# An antibody Fv against a DUF6894 protein

How can a binder cover nonpolar side chains that lie among carboxylates? Burying hydrocarbon is generally favorable, but an acid taken out of water needs a new polar partner. This is the problem posed by the site on our target, a DUF6894 domain-containing protein from the Rhizobium/Agrobacterium group.

Target sequence: MTAFYFKVIDNDGTIPADDAFEFPDLIAAIRQAKIVLAEMALDGLPQAPVEALEIEVQNADHRPVVRMKLELKIQWSTA

Starting Fv: VH: EVQLVQSGAEVKKPGASVKVSCKASGYTFTDYVLHWVRQAPGQGLEWIGGINPDVLAIFYRRKFQGRVTMTADTSTSTVYMELSSLRSEDTAVYYCARFPRPGGAKEAYWGQGTLVTVSS VL: DVQVTQSPSSLSASVGDRVTITCRSSQSHQLSSSEKFLSWYLHKPGKAPQLLIYEASNRASGVPDRFSGSGSGTDFTLTISSLQPEDFATYYCQQLVFLIYTFGQGTKVEIK

Co-folded model of the target and the binder:
Amino acid sequence: MTAFYFKVIDNDGTIPADDAFEFPDLIAAIRQAKIVLAEMALDGLPQAPVEALEIEVQNADHRPVVRMKLELKIQWSTA
Amino acid sequence: EVQLVQSGAEVKKPGASVKVSCKASGYTFTDYVLHWVRQAPGQGLEWIGGINPDVLAIFYRRKFQGRVTMTADTSTSTVYMELSSLRSEDTAVYYCARFPRPGGAKEAYWGQGTLVTVSS
Amino acid sequence: DVQVTQSPSSLSASVGDRVTITCRSSQSHQLSSSEKFLSWYLHKPGKAPQLLIYEASNRASGVPDRFSGSGSGTDFTLTISSLQPEDFATYYCQQLVFLIYTFGQGTKVEIK
Repeated sequence: MTAFYFKVIDNDGTIPADDAFEFPDLIAAIRQAKIVLAEMALDGLPQAPVEALEIEVQNADHRPVVRMKLELKIQWSTA
Repeated sequence: EVQLVQSGAEVKKPGASVKVSCKASGYTFTDYVLHWVRQAPGQGLEWIGGINPDVLAIFYRRKFQGRVTMTADTSTSTVYMELSSLRSEDTAVYYCARFPRPGGAKEAYWGQGTLVTVSS
Repeated sequence: DVQVTQSPSSLSASVGDRVTITCRSSQSHQLSSSEKFLSWYLHKPGKAPQLLIYEASNRASGVPDRFSGSGSGTDFTLTISSLQPEDFATYYCQQLVFLIYTFGQGTKVEIK
């Protein structure tokens, strides 16, 4: 089990990477972060043209090792 | 029927450790996080942490880091929480629980609670 | 650490009264993508907590329609439109931020 930290960023704010989470490896940390990303998208990616939700995974030394971004783009047919 | 069944009451001395079990049934064990919550006498509910048995993710509220350990046994569908270096203020009823998830589960399930008493 | 404050801490009420309980997060940051990650629970002594409201405003299965939830972001409200004898209990809000859950300190609703 190794410690990882998560910084969460959307259009309106940031959750700092203050709390440690334990996983067997980085692959497990990414899988859990993907689940949270999907849950947050169902609640809070409103219909803005540049809505983005980002999770930065940090290792035990607080160094970034992975960034995941979910972005909704809505292009209206205006022709 | 979803059920969470916990181990029995414990009496411990300060400085000891306690390990509480929570056996899940009636659902796919690895599909949900199991959480631990306690309530000290005269106090409110306090979230301790949780374990995702699918990826073995373990997370704690900061005040419990270093004192709490969680494990899961998928062969018995059982989660364990161990709290070490016990103090009198750790006297509480400890619950395991499954919470609703955004965009997913719409129900909560709680174990019956386990009284842990820490006294000299 | 995130703190969640309920108001009031206790109240006395009669059967038939309208009761309103508020829940407010003390944290300075907020994500718009998690504005409704709040649940309400009812807790009676000797029993496990019972879910009333999930995702700020949705009643859990079997919960009477006298219970309603509203709000988003940092300010949430539980309303009991007409208090019944079985509703005298302690009520808790529970906020989820990323993977961390925080309960409010509770609101005890007592018979007047």

All structures and effects on binding here are computed, not measured. Binder residues carry H: or L: for the heavy or light chain, target residues have no prefix, and numbering runs sequentially along each chain. Each mutant is made from, and compared with, the best variant so far, called the working design.

## Around Q32 and the D10 region

In H:N52E/L:L99I, the original asparagine hydrogen-bonds to Q32, and the leucine lies against F21, Q32 and V36. Predicted affinity falls. The glutamate hardly reaches Q32 and the isoleucine loses V36, so either loss could be responsible.

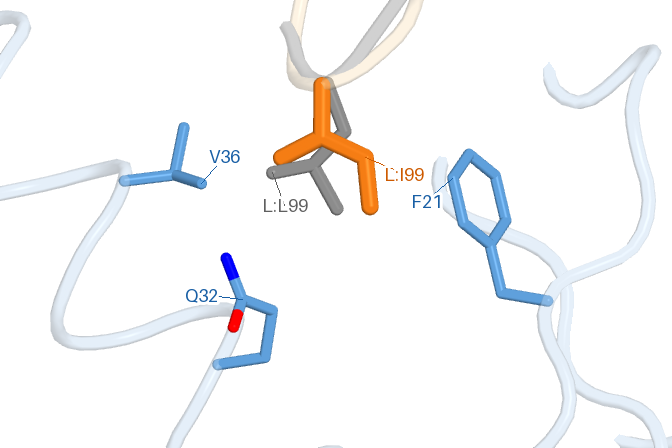
L:L99I near F21, Q32 and V36, with the old side chain gray, the new one orange and target residues blue. In every panel, a dashed line is a polar contact in that particular model; a bond that most other predictions lack is treated as absent in the text.

L:L31T shortens a leucine that spans V8, D10, G13, T14, I15 and M40. The mutant scores about level with the working design. Threonine retains only D10, T14 and I15, suggesting that the other contacts add little.

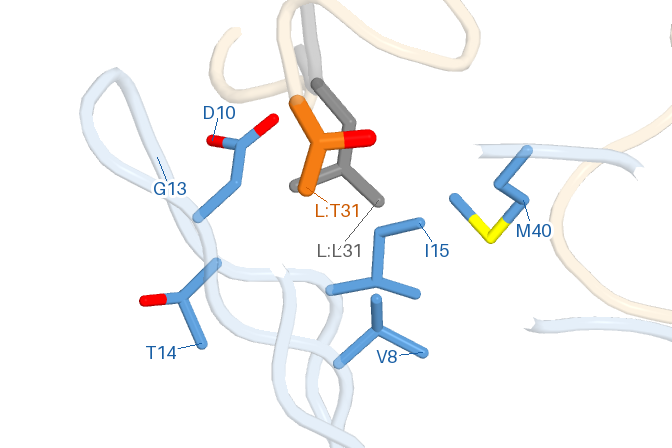
L:L31T with V8, D10, T14, I15 and M40.

H:L56D/L:S32R replaces a leucine resting on P24 and a serine hydrogen-bonded to D10 and D12. Predicted affinity hardly moves. Aspartate still meets P24, while arginine keeps the backbone bond to D10 but forms no salt bridge. Nearby opposite charges do not necessarily pair.

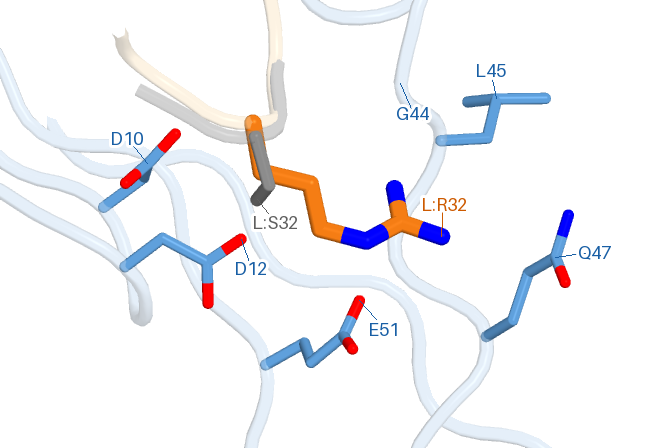
L:S32R with D10, D12 and E51.

## The E22 strand, the helix and the F6 patch

Before H:I58Y/H:R101Y, the isoleucine touches M1 and pairs backbone to backbone with E22, and the arginine forms a salt bridge with E39. Predicted binding is essentially unchanged. H:Y58 preserves the pairing, H:Y101 only grazes E39, and H:Y60 gains a hydrogen bond to E22. Either the salt bridge matters little or gains along the strand offset its loss.

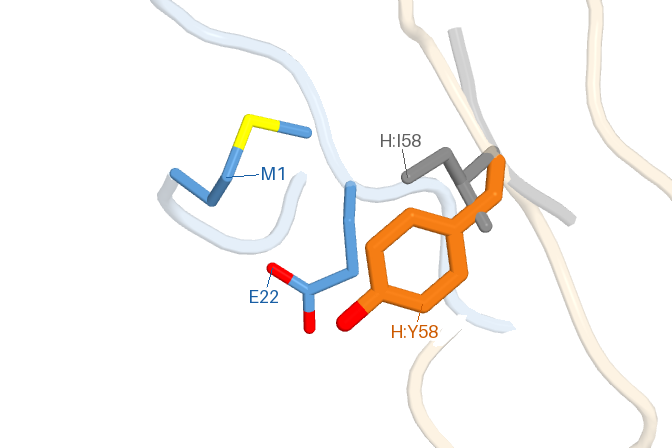
H:I58Y beside M1 and E22.

H:G103W/L:F98M changes a glycine that skims L42 and a phenylalanine set among F6, V8, F21, V36 and I55. The pair is predicted to weaken binding. Tryptophan leans on L42, while methionine gains I15 but loses F21 and I55. Poorer packing on this patch or bulk beside the helix could be the cost.

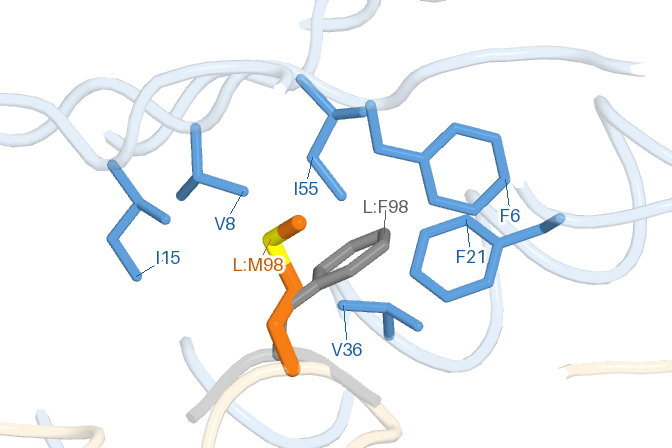
L:F98M among F6, V8, I15, F21, V36 and I55.

## The CDR-L1 serines

L:S32H/L:S34L replaces the serine bonded to D10 and D12 and another in glancing contact with M40 and D43. Predicted affinity stays about the same. Histidine trades the hydrogen bonds for contact with M40, and leucine finds no lasting partner, so those bonds appear dispensable.

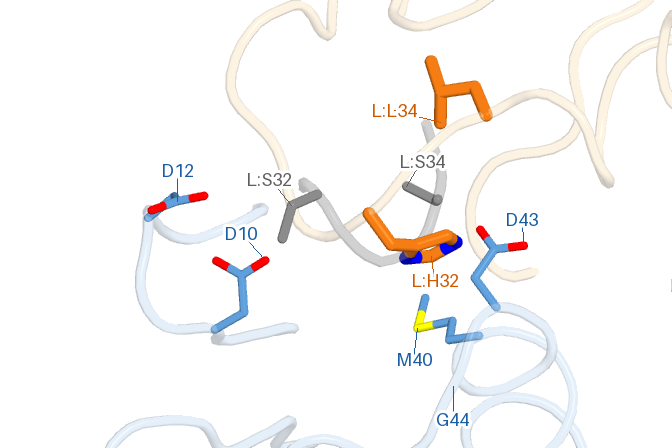
L:S32H/L:S34L with D10, D12, M40 and D43.

L:S33I removes a serine that hydrogen-bonds to D10 and touches M40. It scores on a par with the working design. Isoleucine lies against M40, P46 and L53, and this nonpolar contact may repay the lost bonds.

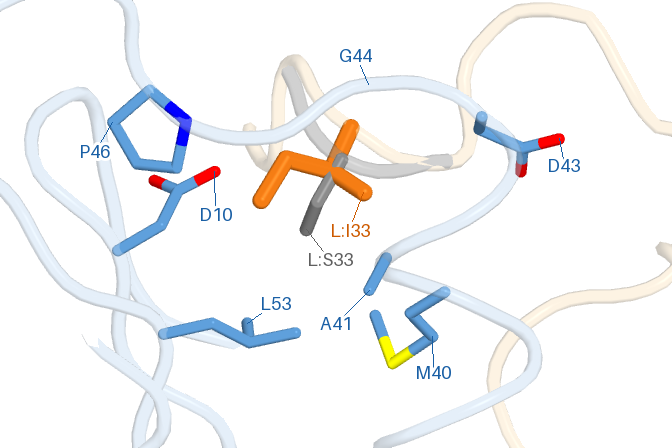
L:S33I with D10, M40, P46 and L53.

L:S32L takes away the hydroxyl that bonds to D10 and D12. No appreciable change in affinity is expected. Leucine keeps the backbone bond to D10 and rests on D12, again implying that the hydroxyl is optional. The starting Fv remains the working design.

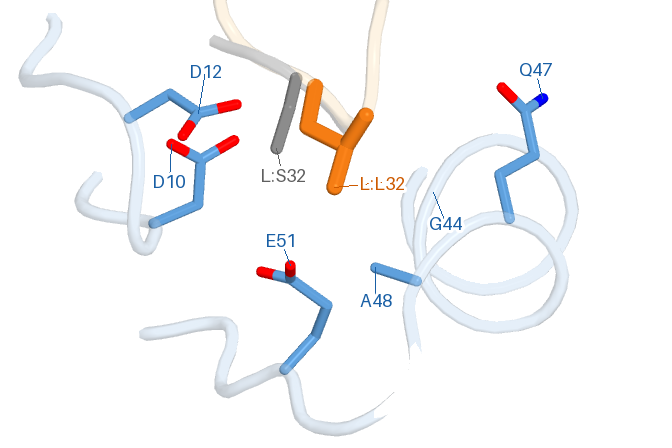
L:S32L near D10, D12 and Q47.

## CDR-H2 and the CDR3 loops

H:I58K/H:P102V alters the isoleucine at M1 and E22 and a proline that just brushes E39 and L42. Predicted affinity rises, and this becomes the working design. Lysine keeps the same contacts, valine settles against E39 and L42, and L:F37 also reaches E39. Closer packing may help, as may positive charge near an acidic surface, although the lysine forms no salt bridge.

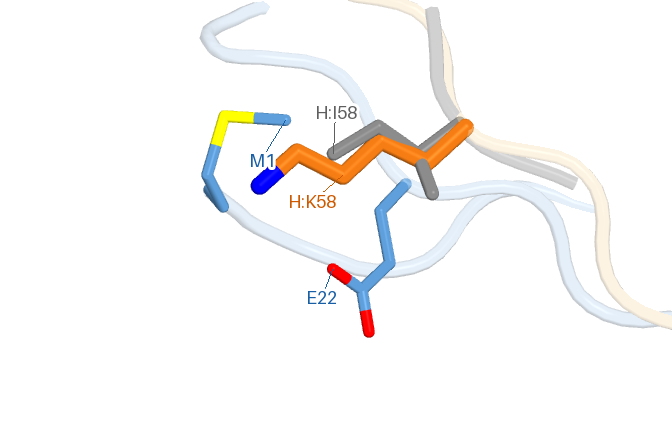
H:I58K beside M1 and E22.

H:V102P/L:F98V restores proline in place of the valine on E39 and L42, and shrinks the phenylalanine now touching F6, V8, F21 and V36. The mutant scores above the working design and succeeds it. Proline contacts E39, and L:V98 meets F6, I15 and F21. A compact side chain that retains F21, as methionine did not, may suit this patch, but its effect is not isolated. H:I58K and L:F98V carry forward.

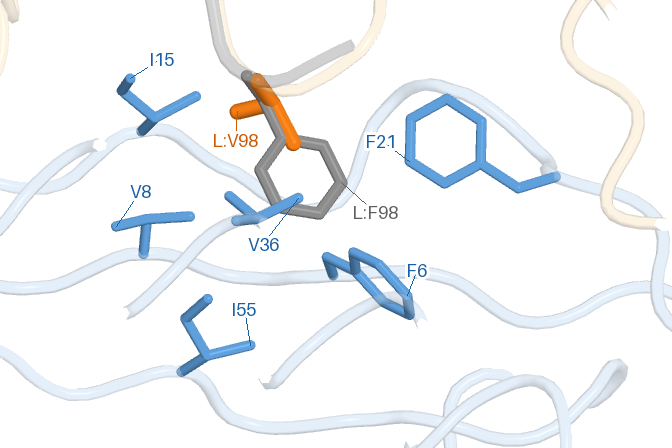
L:F98V among F6, V8, I15, F21 and V36.

In H:A57V/H:P102K, the outgoing alanine sits against F23 and Q32, and the proline against E39. Predicted affinity is far lower. The complex cannot be modelled reliably, so there are no new contacts to interpret. Valine might crowd F23, though the lysine could also be responsible.

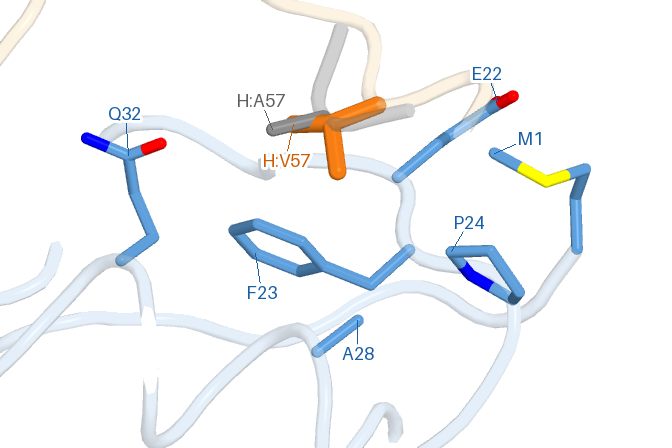
H:A57V with E22, F23, P24 and Q32.

## The two flanks of the site

H:P102N/L:L31F exchanges that same proline on E39 and the leucine stretching from V8 and I15 to M40. Predicted binding is little affected. Asparagine hydrogen-bonds to the E39 backbone, and phenylalanine covers most of the leucine's footprint, while L:S32 loses its bonds to D10. Gains and losses may cancel.

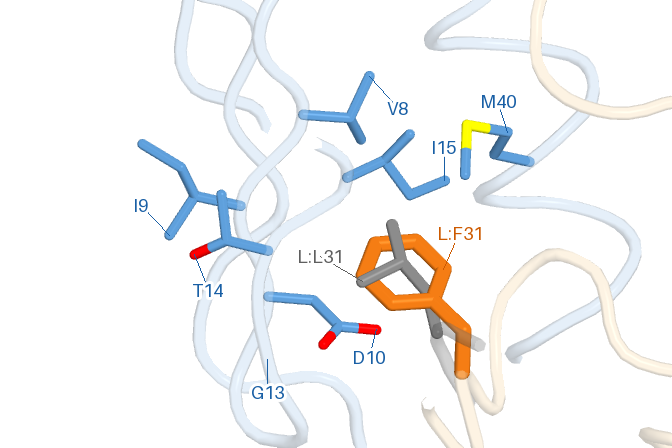
L:L31F with V8, D10, G13, I15 and M40.

H:K58P replaces the lysine that touches M1 and pairs with the E22 backbone. This is expected to reduce affinity sharply. Proline still touches M1, but the backbone bond disappears, along with neighboring contacts to P24 and Q32. Isoleucine, tyrosine and lysine all support that bond. Proline lacks an amide hydrogen and restricts the backbone, which probably disrupts the pairing.

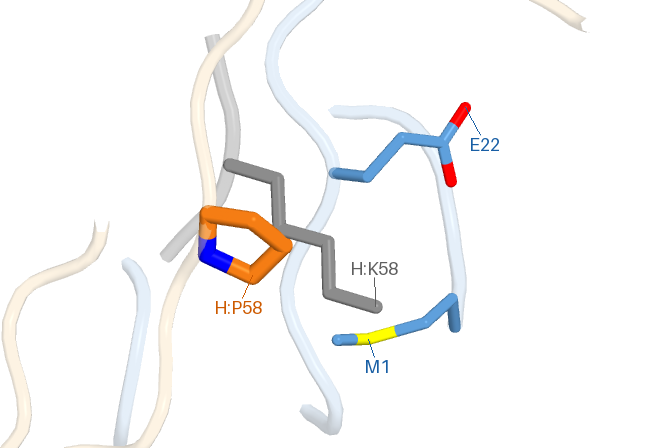
H:K58P beside M1 and E22.

H:L56Y/L:L31F puts aromatic rings in place of the leucine on P24 and the leucine over V8, I15 and M40. The mutant scores much like the working design. Tyrosine adds M1 and phenylalanine adds I9, so wider contact at these positions seems to bring little.

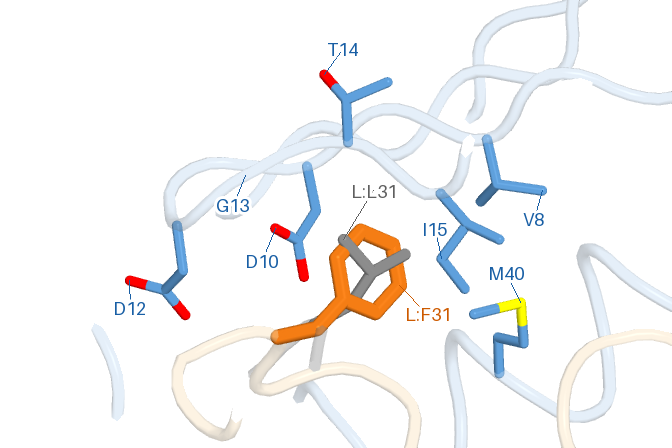
L:L31F with V8, D10, T14, I15 and M40.

H:V55I/L:L31G enlarges a valine lying on A28 and R31 and removes the same light-chain leucine's side chain altogether. Predicted affinity holds roughly steady. Isoleucine meets R31 and Q32, and glycine makes scant contact. New hydrogen bonds from L:S33 and L:K36 to D43 suggest that CDR-L1 can compensate.

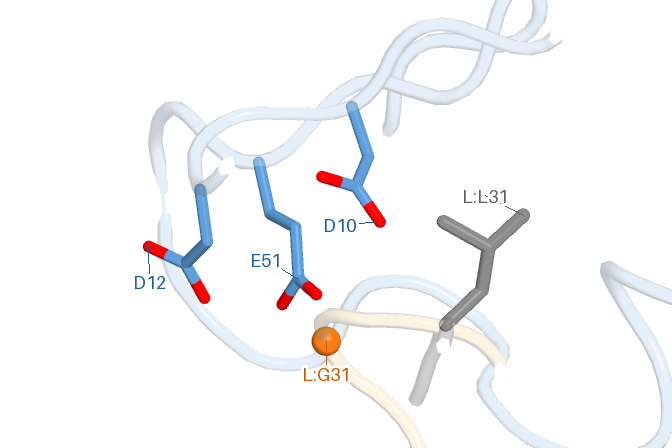
L:L31G near D10, D12 and E51, with the old binder overlaid on the new pose.

## Around F21, F23 and the CDR-L1 contacts

H:F59Y/L:S33A adds a hydroxyl to the phenylalanine on F21 and removes one from the serine that bonds to D10 and touches M40 and L53. Predicted affinity falls steeply. Tyrosine gains F23 and a hydrogen bond to Q32, but the H:D54 salt bridge to R31 is lost, as are contacts to A28 and P24. Alanine scarcely reaches D10. Since L:S33I also gives up the D10 bonds and is tolerated, a tyrosine-driven shift of CDR-H2 is plausible, though alanine's lost packing may contribute.

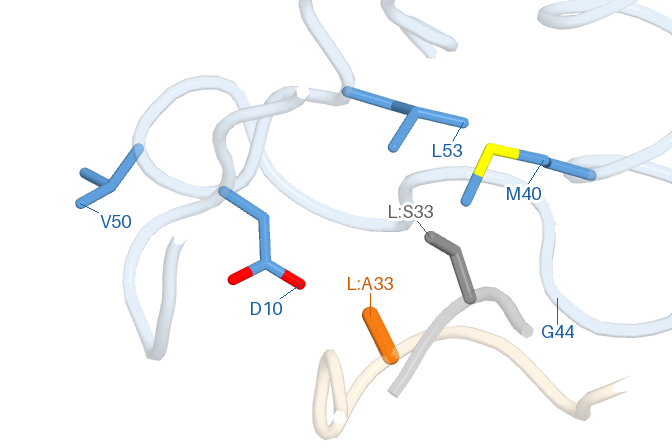
L:S33A with D10, M40, G44 and L53.

H:A57G removes the methyl group from the alanine against F23 and Q32. The replacement is predicted to strengthen binding and joins the working design. Glycine itself makes little contact, but H:V55 and H:F59 now reach F23. Less bulk probably lets the loop close around that ring, consistent with the poor result for the mutant carrying valine here.

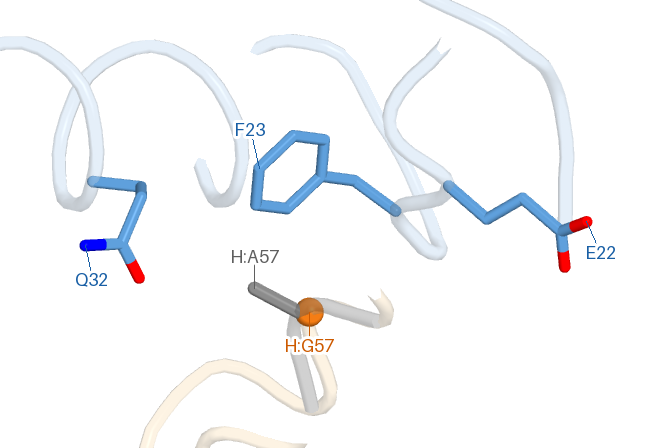
H:A57G with E22, F23 and Q32.

L:L31E/L:F37I replaces the leucine on V8, D10 and G13 through I15, and a phenylalanine on M40 and D43. Predicted affinity is similar, and the working design stands. Glutamate lies against P16, and isoleucine retains only D43. L:H29 loses its packing while L:Q30 and L:S32 gain backbone bonds to T14, so the loop apparently finds a comparable arrangement.

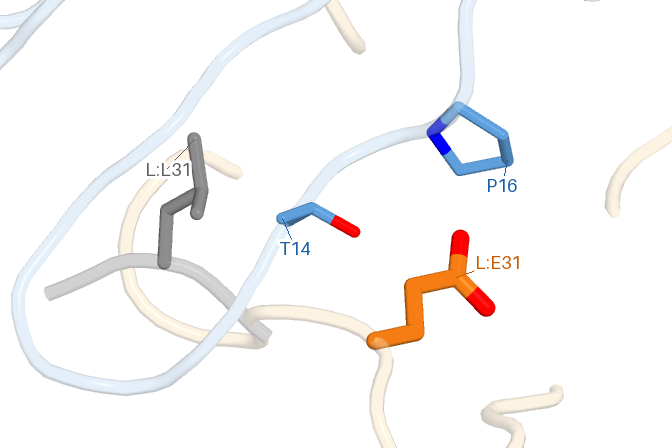
L:L31E near T14 and P16, with the old binder overlaid on the new pose.

## The interface as a whole

The highest-ranked variant carries H:A57G/H:I58K/L:F98V. It scores far above the starting Fv, and its interface is modelled with confidence.

Final Fv: VH: EVQLVQSGAEVKKPGASVKVSCKASGYTFTDYVLHWVRQAPGQGLEWIGGINPDVLGKFYRRKFQGRVTMTADTSTSTVYMELSSLRSEDTAVYYCARFPRPGGAKEAYWGQGTLVTVSS VL: DVQVTQSPSSLSASVGDRVTITCRSSQSHQLSSSEKFLSWYLHKPGKAPQLLIYEASNRASGVPDRFSGSGSGTDFTLTISSLQPEDFATYYCQQLVVLIYTFGQGTKVEIK

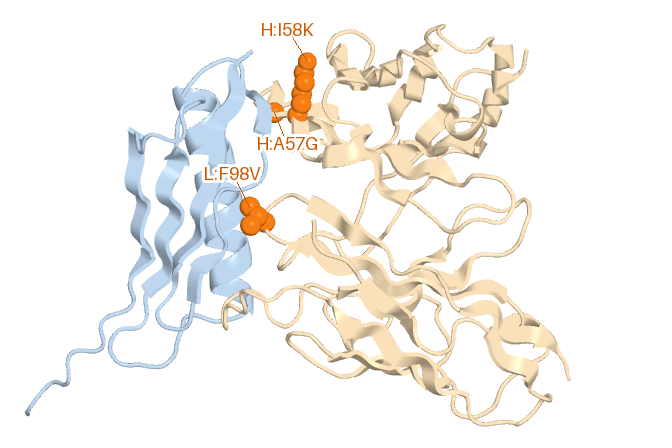
The final complex, with the target pale blue, the binder pale orange and side chains that differ from the start as orange spheres.

The predictions favor a CDR-H2 that fits closely along F21, E22 and F23. That means glycine at H:57 and a residue at H:58 able to pair with the E22 backbone, lysine in the best variant. They also favor keeping H:F59 on the aromatic rings, H:N52 bonded to Q32 and H:D54 paired with R31, although none is tested alone. In CDR-L3, the preferred combination places the aliphatic L:V98 and L:L99 over F6, I15, F21 and V36.

CDR-L1 positions L:31 and L:32, like H:56, accept varied chemistry without predicted gain. The clearest thing to avoid is proline at H:58. The pairs H:A57V/H:P102K and H:F59Y/L:S33A are also strongly disfavored, and H:N52E/L:L99I and H:G103W/L:F98M less so.